Substitutions in a minibinder against a bacterial MmeI-like protein

The target was a bacterial MmeI-like N-terminal domain-containing protein.

Target sequence: MRLGWDEIKRRAKAFSDEWQHAHYEKGETQLFYNAFFQIFGISVRQVGSFERRVDSFDASRRGFIDLFWPGTLIVEQKSAGRDLLAAQSQALDYFDWLPEREQPRFVLTCDFQNWRLLDLEERKELRFHLQDLHKHISAFDFMLGRKVSFDTQAGVTIKATELMGLPTKVVSHPLRQRPRPGGTPVRALRSTG

Starting sequence of the 63-residue binder: MVWSFTMSKESAIIMINAEIRKLKRRLRRLQEELAEAGGDDPEIKEEIREAKEEIRYLERLLQ

This is the structural model for those sequences.
């Protein structure tokens, strides 16, 4: 299906209006992302899947990716107000268990309201609120197979050599991959490796 | 080889760590390929050298 950009922008605005109150309702992830994909005239099933199972290479651990489009996009959805940086880390951890040909270029983390789109090839991140989706919808041209490059909100490029000197946001989450105290079940389980 | 980021510090650190893991997997594959080739393949040796150099660069960024 081929859609003009005027229609895509209209669909994006309508989508934002429809979903503006989404917060804590369970079971809405698939409806939400199918509606989002319909902005571009496609469905998730055409390109990917929900709840893709991923096993570690030794099969001792299993994860489920919320929405996966092989080679293009991984999405990790959170309830409103949850830590999206932890979701980014979770999404990138799954790459360790994916074949290289399936590893996506784009990572989207979203809590219905706040969106973070990460481009791993250009090392850029776009952050916006659901109400502003129509202003940033061109960042999602890859949904239609088009080349894309987007500007970040700040437009600021940080030289890597200066990274550690920048102020760190105080983001304390229990999921920063901190070691858990040794659990008895760990000794009963097959070693991972 | 100079990396730059247009993202938050926290996202950049997460991305660097993921890239280091990817490079280490590639390095293991290259080392296995070199052994299968009898240990004397200049192209594989150069790829190994480049991967090691990039890993060291990225690891220094996190210090």
């Amino acid at each position: 299906m081929r859609l003009g950009w005027d229609e895509i922008k209209r669909r994006a605005k309508a989508f934002s209006d429809e979903w503006q109150h989404a917060h804590y309702e369970k079971g809405e992830t698939q409806l939400f992302y199918n509606a989002f994909f319909q902005i571009f005239g496609i469905s998730v099933r055409q390109v990917g899947s929900f709840e893709r199972r991923v096993d570690s290479f030794d099969a001792s651990r299993r994860g489920f990716i919320d929405l996966f489009w092989p080679g293009t996009l991984i999405v990790e959805q959170k309830s409103a107000g949850r830590d999206l940086l932890a979701a980014q880390s979770q999404a990138l951890d799954y790459f360790d268990w994916l074949p290289e040909r399936e590893q996506p270029r784009f990572v989207l983390t979203c809590d219905f309201q706040n969106w973070r789109l990460l481009d791993l090839e250009e090392r850029k991140e776009l952050r916006f609120h659901l109400q502003d989706l129509h202003k940033h919808i061109s960042a999602f041209d890859f949904m239609l197979g088009r080349k894309v490059s987007f500007d970040t909100q700040a437009g600021v490029t940080i030289k890597a050599t200066e990274l550690m000197g920048l102020p760190t946001k105080v983001v304390s989450h229990p999921l920063r991959q901190r070691p858990r105290p040794g659990g008895t079940p760990v000794r009963a389980l097959r070693s991972t490796g | 080889m100079v990396w730059s980021f247009t993202m938050s510090k926290e996202s950049a650190i997460i991305m660097i760590n993921a890239e280091i893991r990817k490079l280490k997997r590639r390095l293991r594959r290259l080392q296995e390929e070199l052994a299968e080739a009898g240990g004397d393949d200049p192209e594989i040796k150069e790829e190994i050298r480049e991967a090691k150099e990039e890993i060291r660069y990225l690891e220094r960024l996190l210090q």

All structures and binding effects described here came from computer prediction, not from laboratory measurement.

The starting design served as the initial baseline. The first substitution, L61K, changed a leucine in the binder's second helix that rested against target A160 and T161. Benchmarked against the baseline, the variant ranked lower for predicted binding and was set aside. It could not be placed reliably on the target, but a charged lysine probably suited this small, largely nonpolar patch poorly.

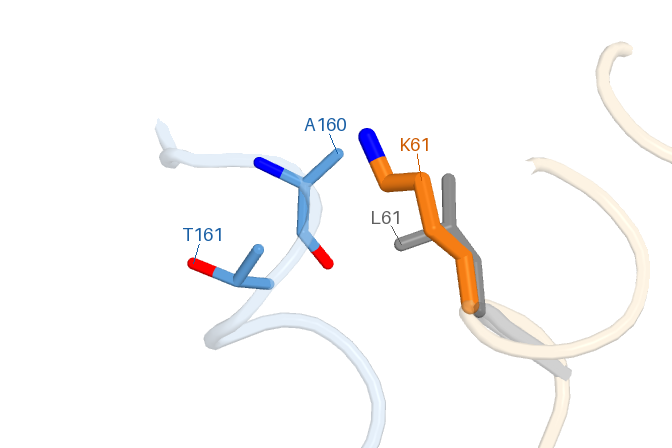
L61K is overlaid on the baseline pose, with the old side chain gray, the new one orange, and target A160 and T161 blue. Here and below, any dashes link polar atoms that lie close in one sampled model; the text goes by what most predictions agree on, which may be fewer bonds.

R21Q+Q63H replaced a first-helix arginine that formed salt bridges with target D93 and D96, and a terminal glutamine that grazed target M164. Incorporating the pair was predicted to reduce affinity sharply, and it was dropped. No dependable pose emerged. Loss of the positive charge facing the aspartates was the likelier cause, although the substitutions were not tested separately.

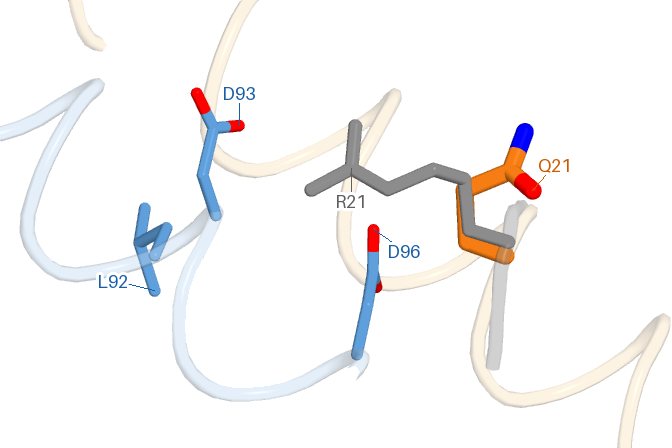
R21Q is overlaid on the baseline pose beside target L92, D93 and D96.

F5P+T6N altered the binder's strand. F5 lay against target R123 and A160 and made a backbone hydrogen bond with I158. Binder T6 paired with the backbone of target R123 and E125, touched K124 and G155, and hydrogen-bonded to T157. The model indicated a weaker interface, so the baseline stood. In a shifted pose, P5 had no lasting contact and N6 only brushed target E125. Proline lacks a backbone NH and may have disrupted strand pairing, though its effect was not isolated.

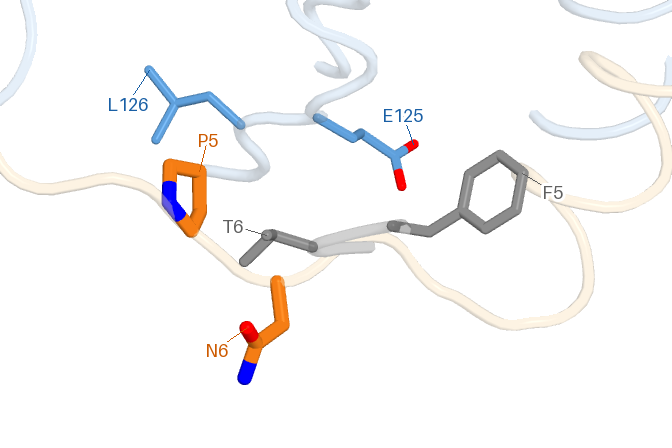
F5P+T6N is shown near target E125 and L126, with the old binder overlaid on the new pose.

F5M+S11R changed the same phenylalanine along with a first-helix serine that hydrogen-bonded to target Q88, R116 and E125. The variant ranked far below the baseline for predicted binding and was discarded. Its placement was uncertain. Arginine may have crowded the serine's site and repelled target R116, but losing the aromatic ring could also have mattered.

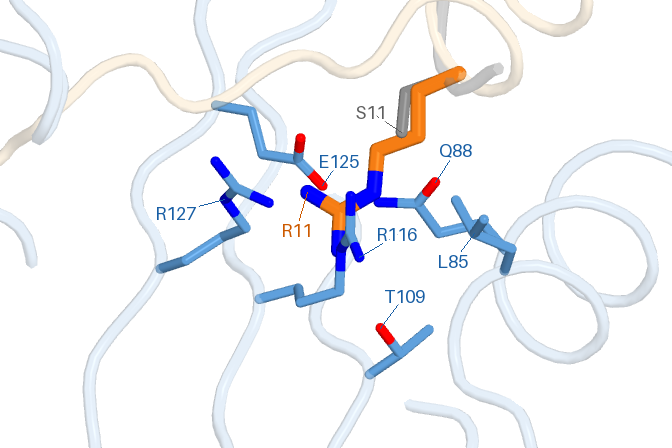
S11R is overlaid on the baseline pose among target residues including Q88, R116 and E125.

T6N+M7G changed the strand threonine and the following loop methionine, which leaned on target L118, R123, K124 and E125. Incorporating both was predicted to boost affinity, and this variant became the baseline. N6 kept the backbone pairing and hydrogen-bonded to target T152, while G7 made a backbone hydrogen bond with target V156. As the pose shifted, binder F5 left target A160 and gained L118 and K124, W3 reached target L163, and K9 lost its packing against target L163 and M164. Glycine plausibly freed the backbone and made room for F5, although this variant alone could not apportion the credit.

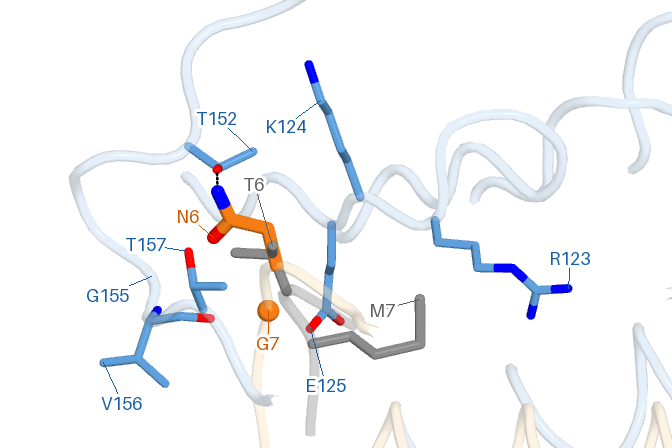
T6N+M7G is shown with target residues including R123, E125, T152 and V156.

R21A+E54D removed the arginine paired with target D93 and D96 and shortened a second-helix glutamate that had no regular target contact. According to the model, the interface weakened greatly, and neither substitution was kept. A21 still touched target D96, D54 remained unengaged, and the pose moved, costing binder W3 and N6 contacts. The missing salt bridges again seemed the likeliest explanation, though aspartate may also have destabilized the helix.

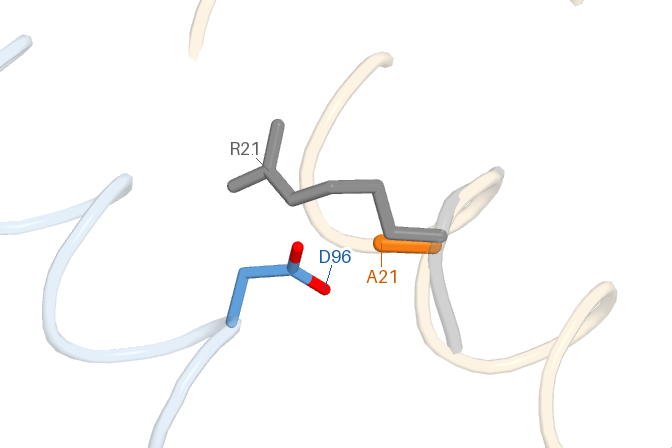
R21A is shown beside target D96, with the old binder overlaid on the new pose.

W3Q+E54I changed that same glutamate and a loop tryptophan that contacted target R123 and L163 and shared a backbone hydrogen bond with A160. Against the baseline, the variant ranked far lower for predicted binding and was dropped. No trustworthy pose was found. Glutamine probably could not replace the broad indole surface, although a contribution from E54I could not be excluded.

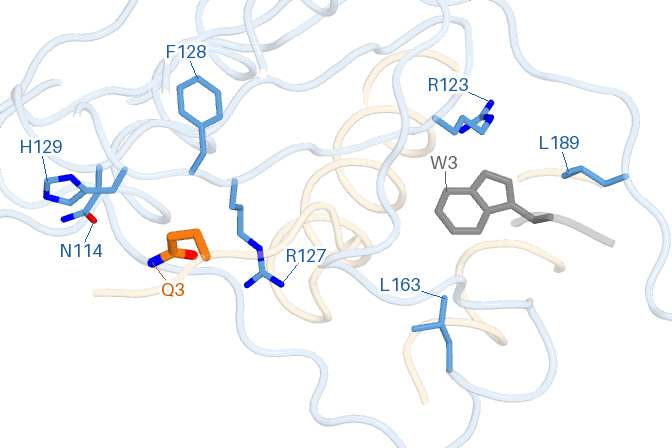
W3Q is overlaid on the baseline pose with target residues including R123 and L163.

I14N replaced a first-helix isoleucine that sat against target L85 and S89. The substitution was predicted to leave affinity about the same, and I14 was retained. Asparagine still touched target S89 and hydrogen-bonded to Q88 and the L85 backbone, but in the shifted pose binder N6 and G7 lost their bonds to target T152 and V156. Gains and losses apparently balanced.

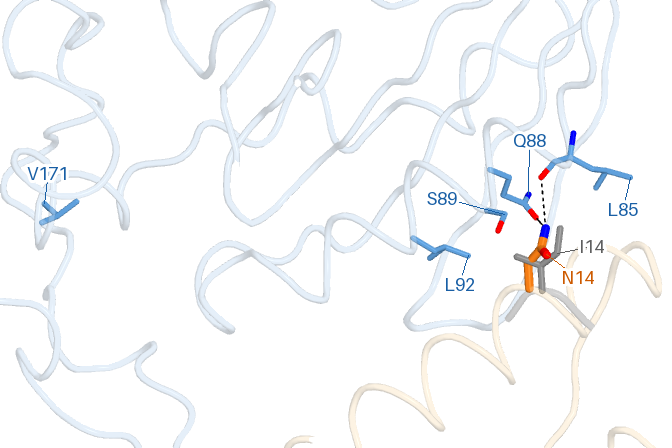
I14N is shown with target residues including L85, Q88 and S89.

S8D+E19Y changed a loop serine that hydrogen-bonded to target R116 and E125, and a first-helix glutamate with no consistent partner. The model pointed to a weaker interface, and the pair was set aside. D8 formed salt bridges with target R116 and R127 but lay close to the negative E125, while Y19 made no stable contact. Repulsion may have outweighed the new bridges, though E19Y could have shared the blame.

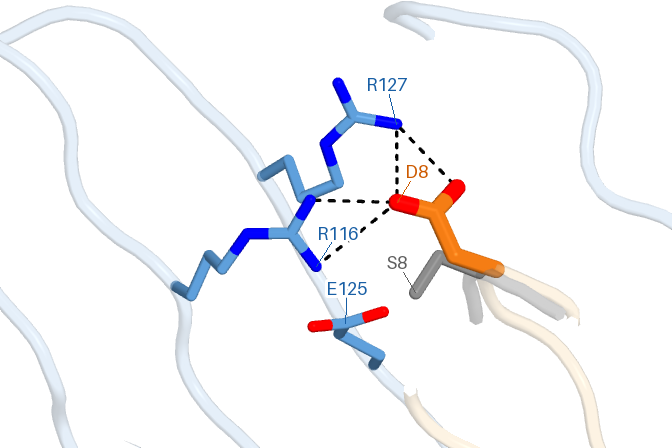
S8D is shown with target R116, E125 and R127, with the old binder overlaid on the new pose.

F5E replaced the strand phenylalanine, whose contacts now included target L118, R123, K124 and E125. This variant ranked far below the baseline for predicted binding and was discarded. The binder adopted a different pose, in which E5 had no settled partner. The site seemed to need a nonpolar group against the leucine and the carbon stems of its charged neighbors.

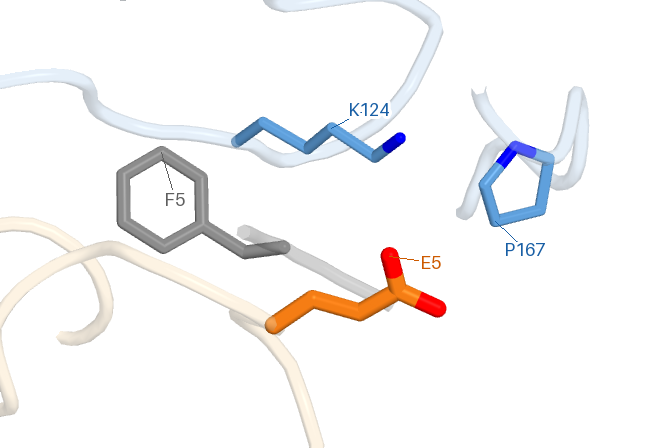
F5E is shown with target K124 and P167, with the old binder overlaid on the new pose.

A18H enlarged a first-helix alanine that touched target L92. Incorporating it was predicted to raise affinity, and it was carried into the baseline. Histidine kept that contact and reached target F95. Elsewhere, binder N6 gained a hydrogen bond to target T157, and E19 a salt bridge with target R123. The ring probably covered hydrophobic surface beyond the reach of alanine.

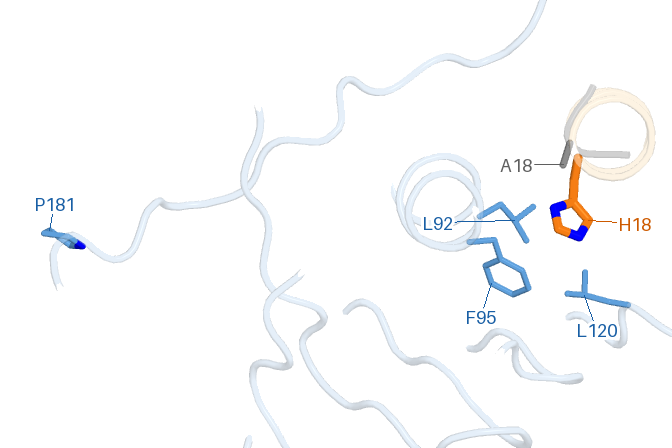
A18H is shown with target L92, F95, L120 and P181.

N6T restored the original threonine where asparagine paired with the target backbone, touched K124 and hydrogen-bonded to T152 and T157. The model left the interface about as strong as before, and N6 stayed. In a shifted pose, threonine kept the backbone bonds to target R123 and E125 but lost those to T152 and T157. This suggested that backbone pairing mattered most here, and that the earlier gain owed more to M7G.

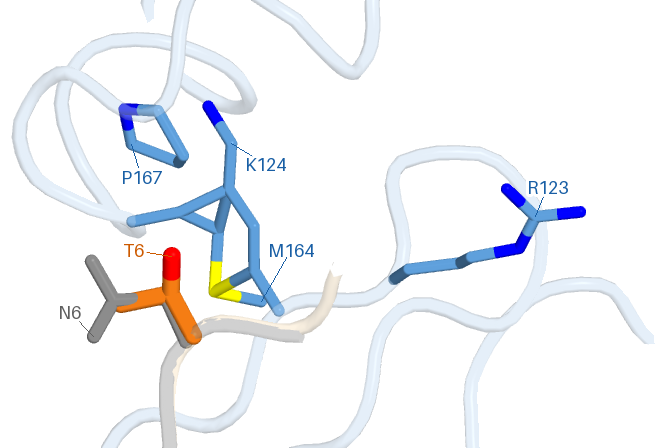
N6T is shown near target R123 and K124, with the old binder overlaid on the new pose.

V2E+N6T combined that reversion with a change to a loop valine that lightly contacted target K159 and A160. The variant ranked about level with the baseline for predicted binding and was not adopted. E2 settled against both residues and hydrogen-bonded to the A160 backbone, while T6 kept its backbone pairing and bonded to target T157. Added contacts at a flexible chain end may have been worth little.

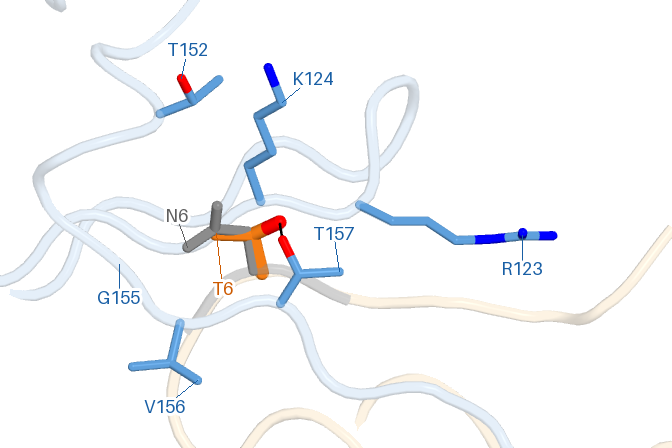
N6T is shown with target residues including R123, K124, G155 and T157.

W3Y put a smaller ring in place of the tryptophan that engaged target R123, L163 and A160. It was predicted to reduce affinity, so W3 remained. The pose shifted, and tyrosine held only the contact with target R123. The larger indole was probably needed to span the site and position the backbone.

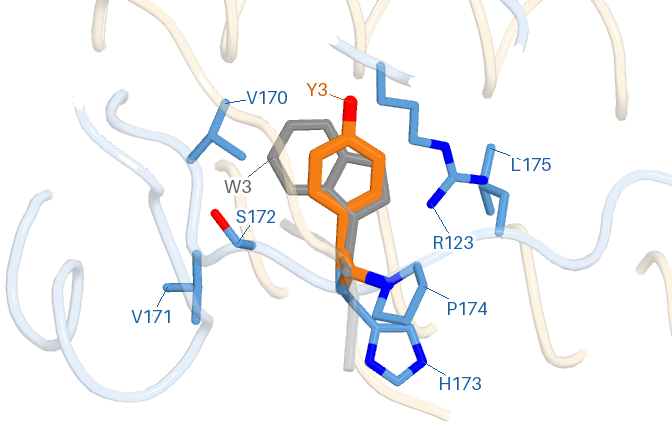
W3Y is shown with target R123 and V170 through L175, with the old binder overlaid on the new pose.

W3Y+N6T replaced that tryptophan together with the asparagine bonded to target T152 and T157. The model showed a weakened interface, and the baseline was unchanged. Y3 touched only target R123, and T6 retained only its backbone pairing. Given the results for each substitution alone, W3Y was the probable cause.

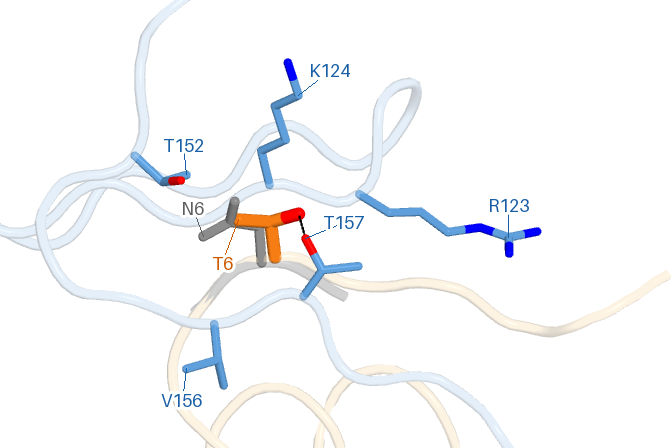
N6T is shown near target R123, T152 and T157, with the old binder overlaid on the new pose.

L61H changed the second-helix leucine, which now touched only target A160. Benchmarked against the baseline, the variant ranked lower for predicted binding and was dropped. Histidine contacted both target A160 and T161 in a shifted pose, so the contacts did not explain the decline. As with lysine, greater polarity may have been unfavorable.

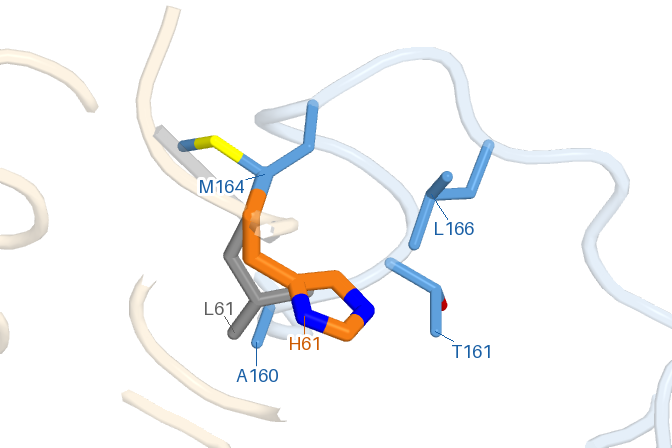
L61H is shown near target A160 and T161, with the old binder overlaid on the new pose.

M15L replaced a first-helix methionine nestled against target L118, L120 and R123. Incorporating it was not predicted to alter affinity appreciably, and M15 was kept. The pose shifted and leucine touched only target R123, suggesting that this position's contacts with the target leucines were dispensable.

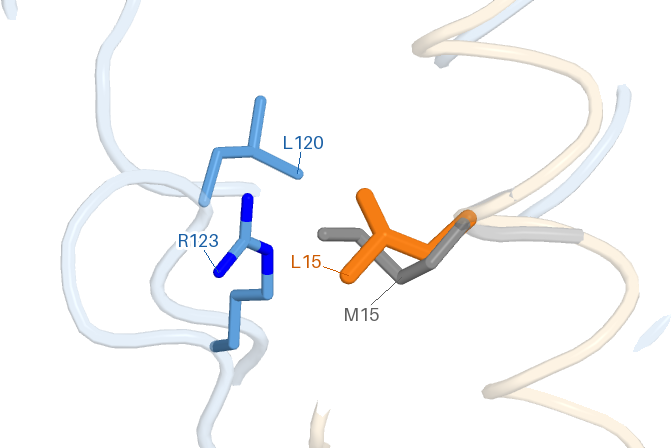
M15L is shown with target L120 and R123, with the old binder overlaid on the new pose.

The best design overall carried T6N+M7G+A18H. It ranked far above the starting design for predicted binding, and its interface was modelled with confidence.

Final sequence: MVWSFNGSKESAIIMINHEIRKLKRRLRRLQEELAEAGGDDPEIKEEIREAKEEIRYLERLLQ

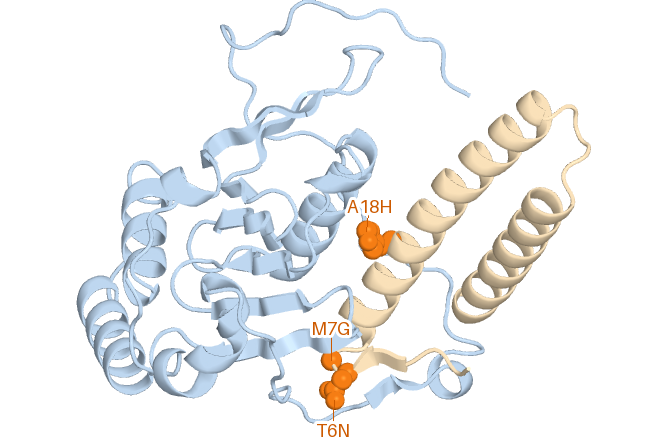
The final complex is shown with the target pale blue, the binder pale orange, and side chains that differ from the start as orange spheres.

The predictions favored a binder whose N-terminal segment made backbone hydrogen bonds with two stretches of the target, one through R123 and E125 and the other through V156, I158 and A160. Within that segment they favored tryptophan at position 3, phenylalanine at 5 and glycine at 7, with either asparagine or threonine at 6. Small, neutral serines at binder positions 8 and 11 appeared to suit the charged cluster around target R116 and E125.

Along the binder's first helix, the predictions favored histidine at 18 against target L92 and F95, and arginines facing target D93 and D96, although R21 was changed only in paired substitutions and R25 was never varied. Binder positions 14 and 15 tolerated asparagine and leucine respectively, while position 61 did best with leucine against target A160. The changes to avoid were a smaller residue at 3, a negative charge at 5 and a polar residue at 61. Less certainly, because they came in pairs, the predictions also disfavored proline or methionine at 5, a charge at 8 or 11, and loss of the positive charge at 21.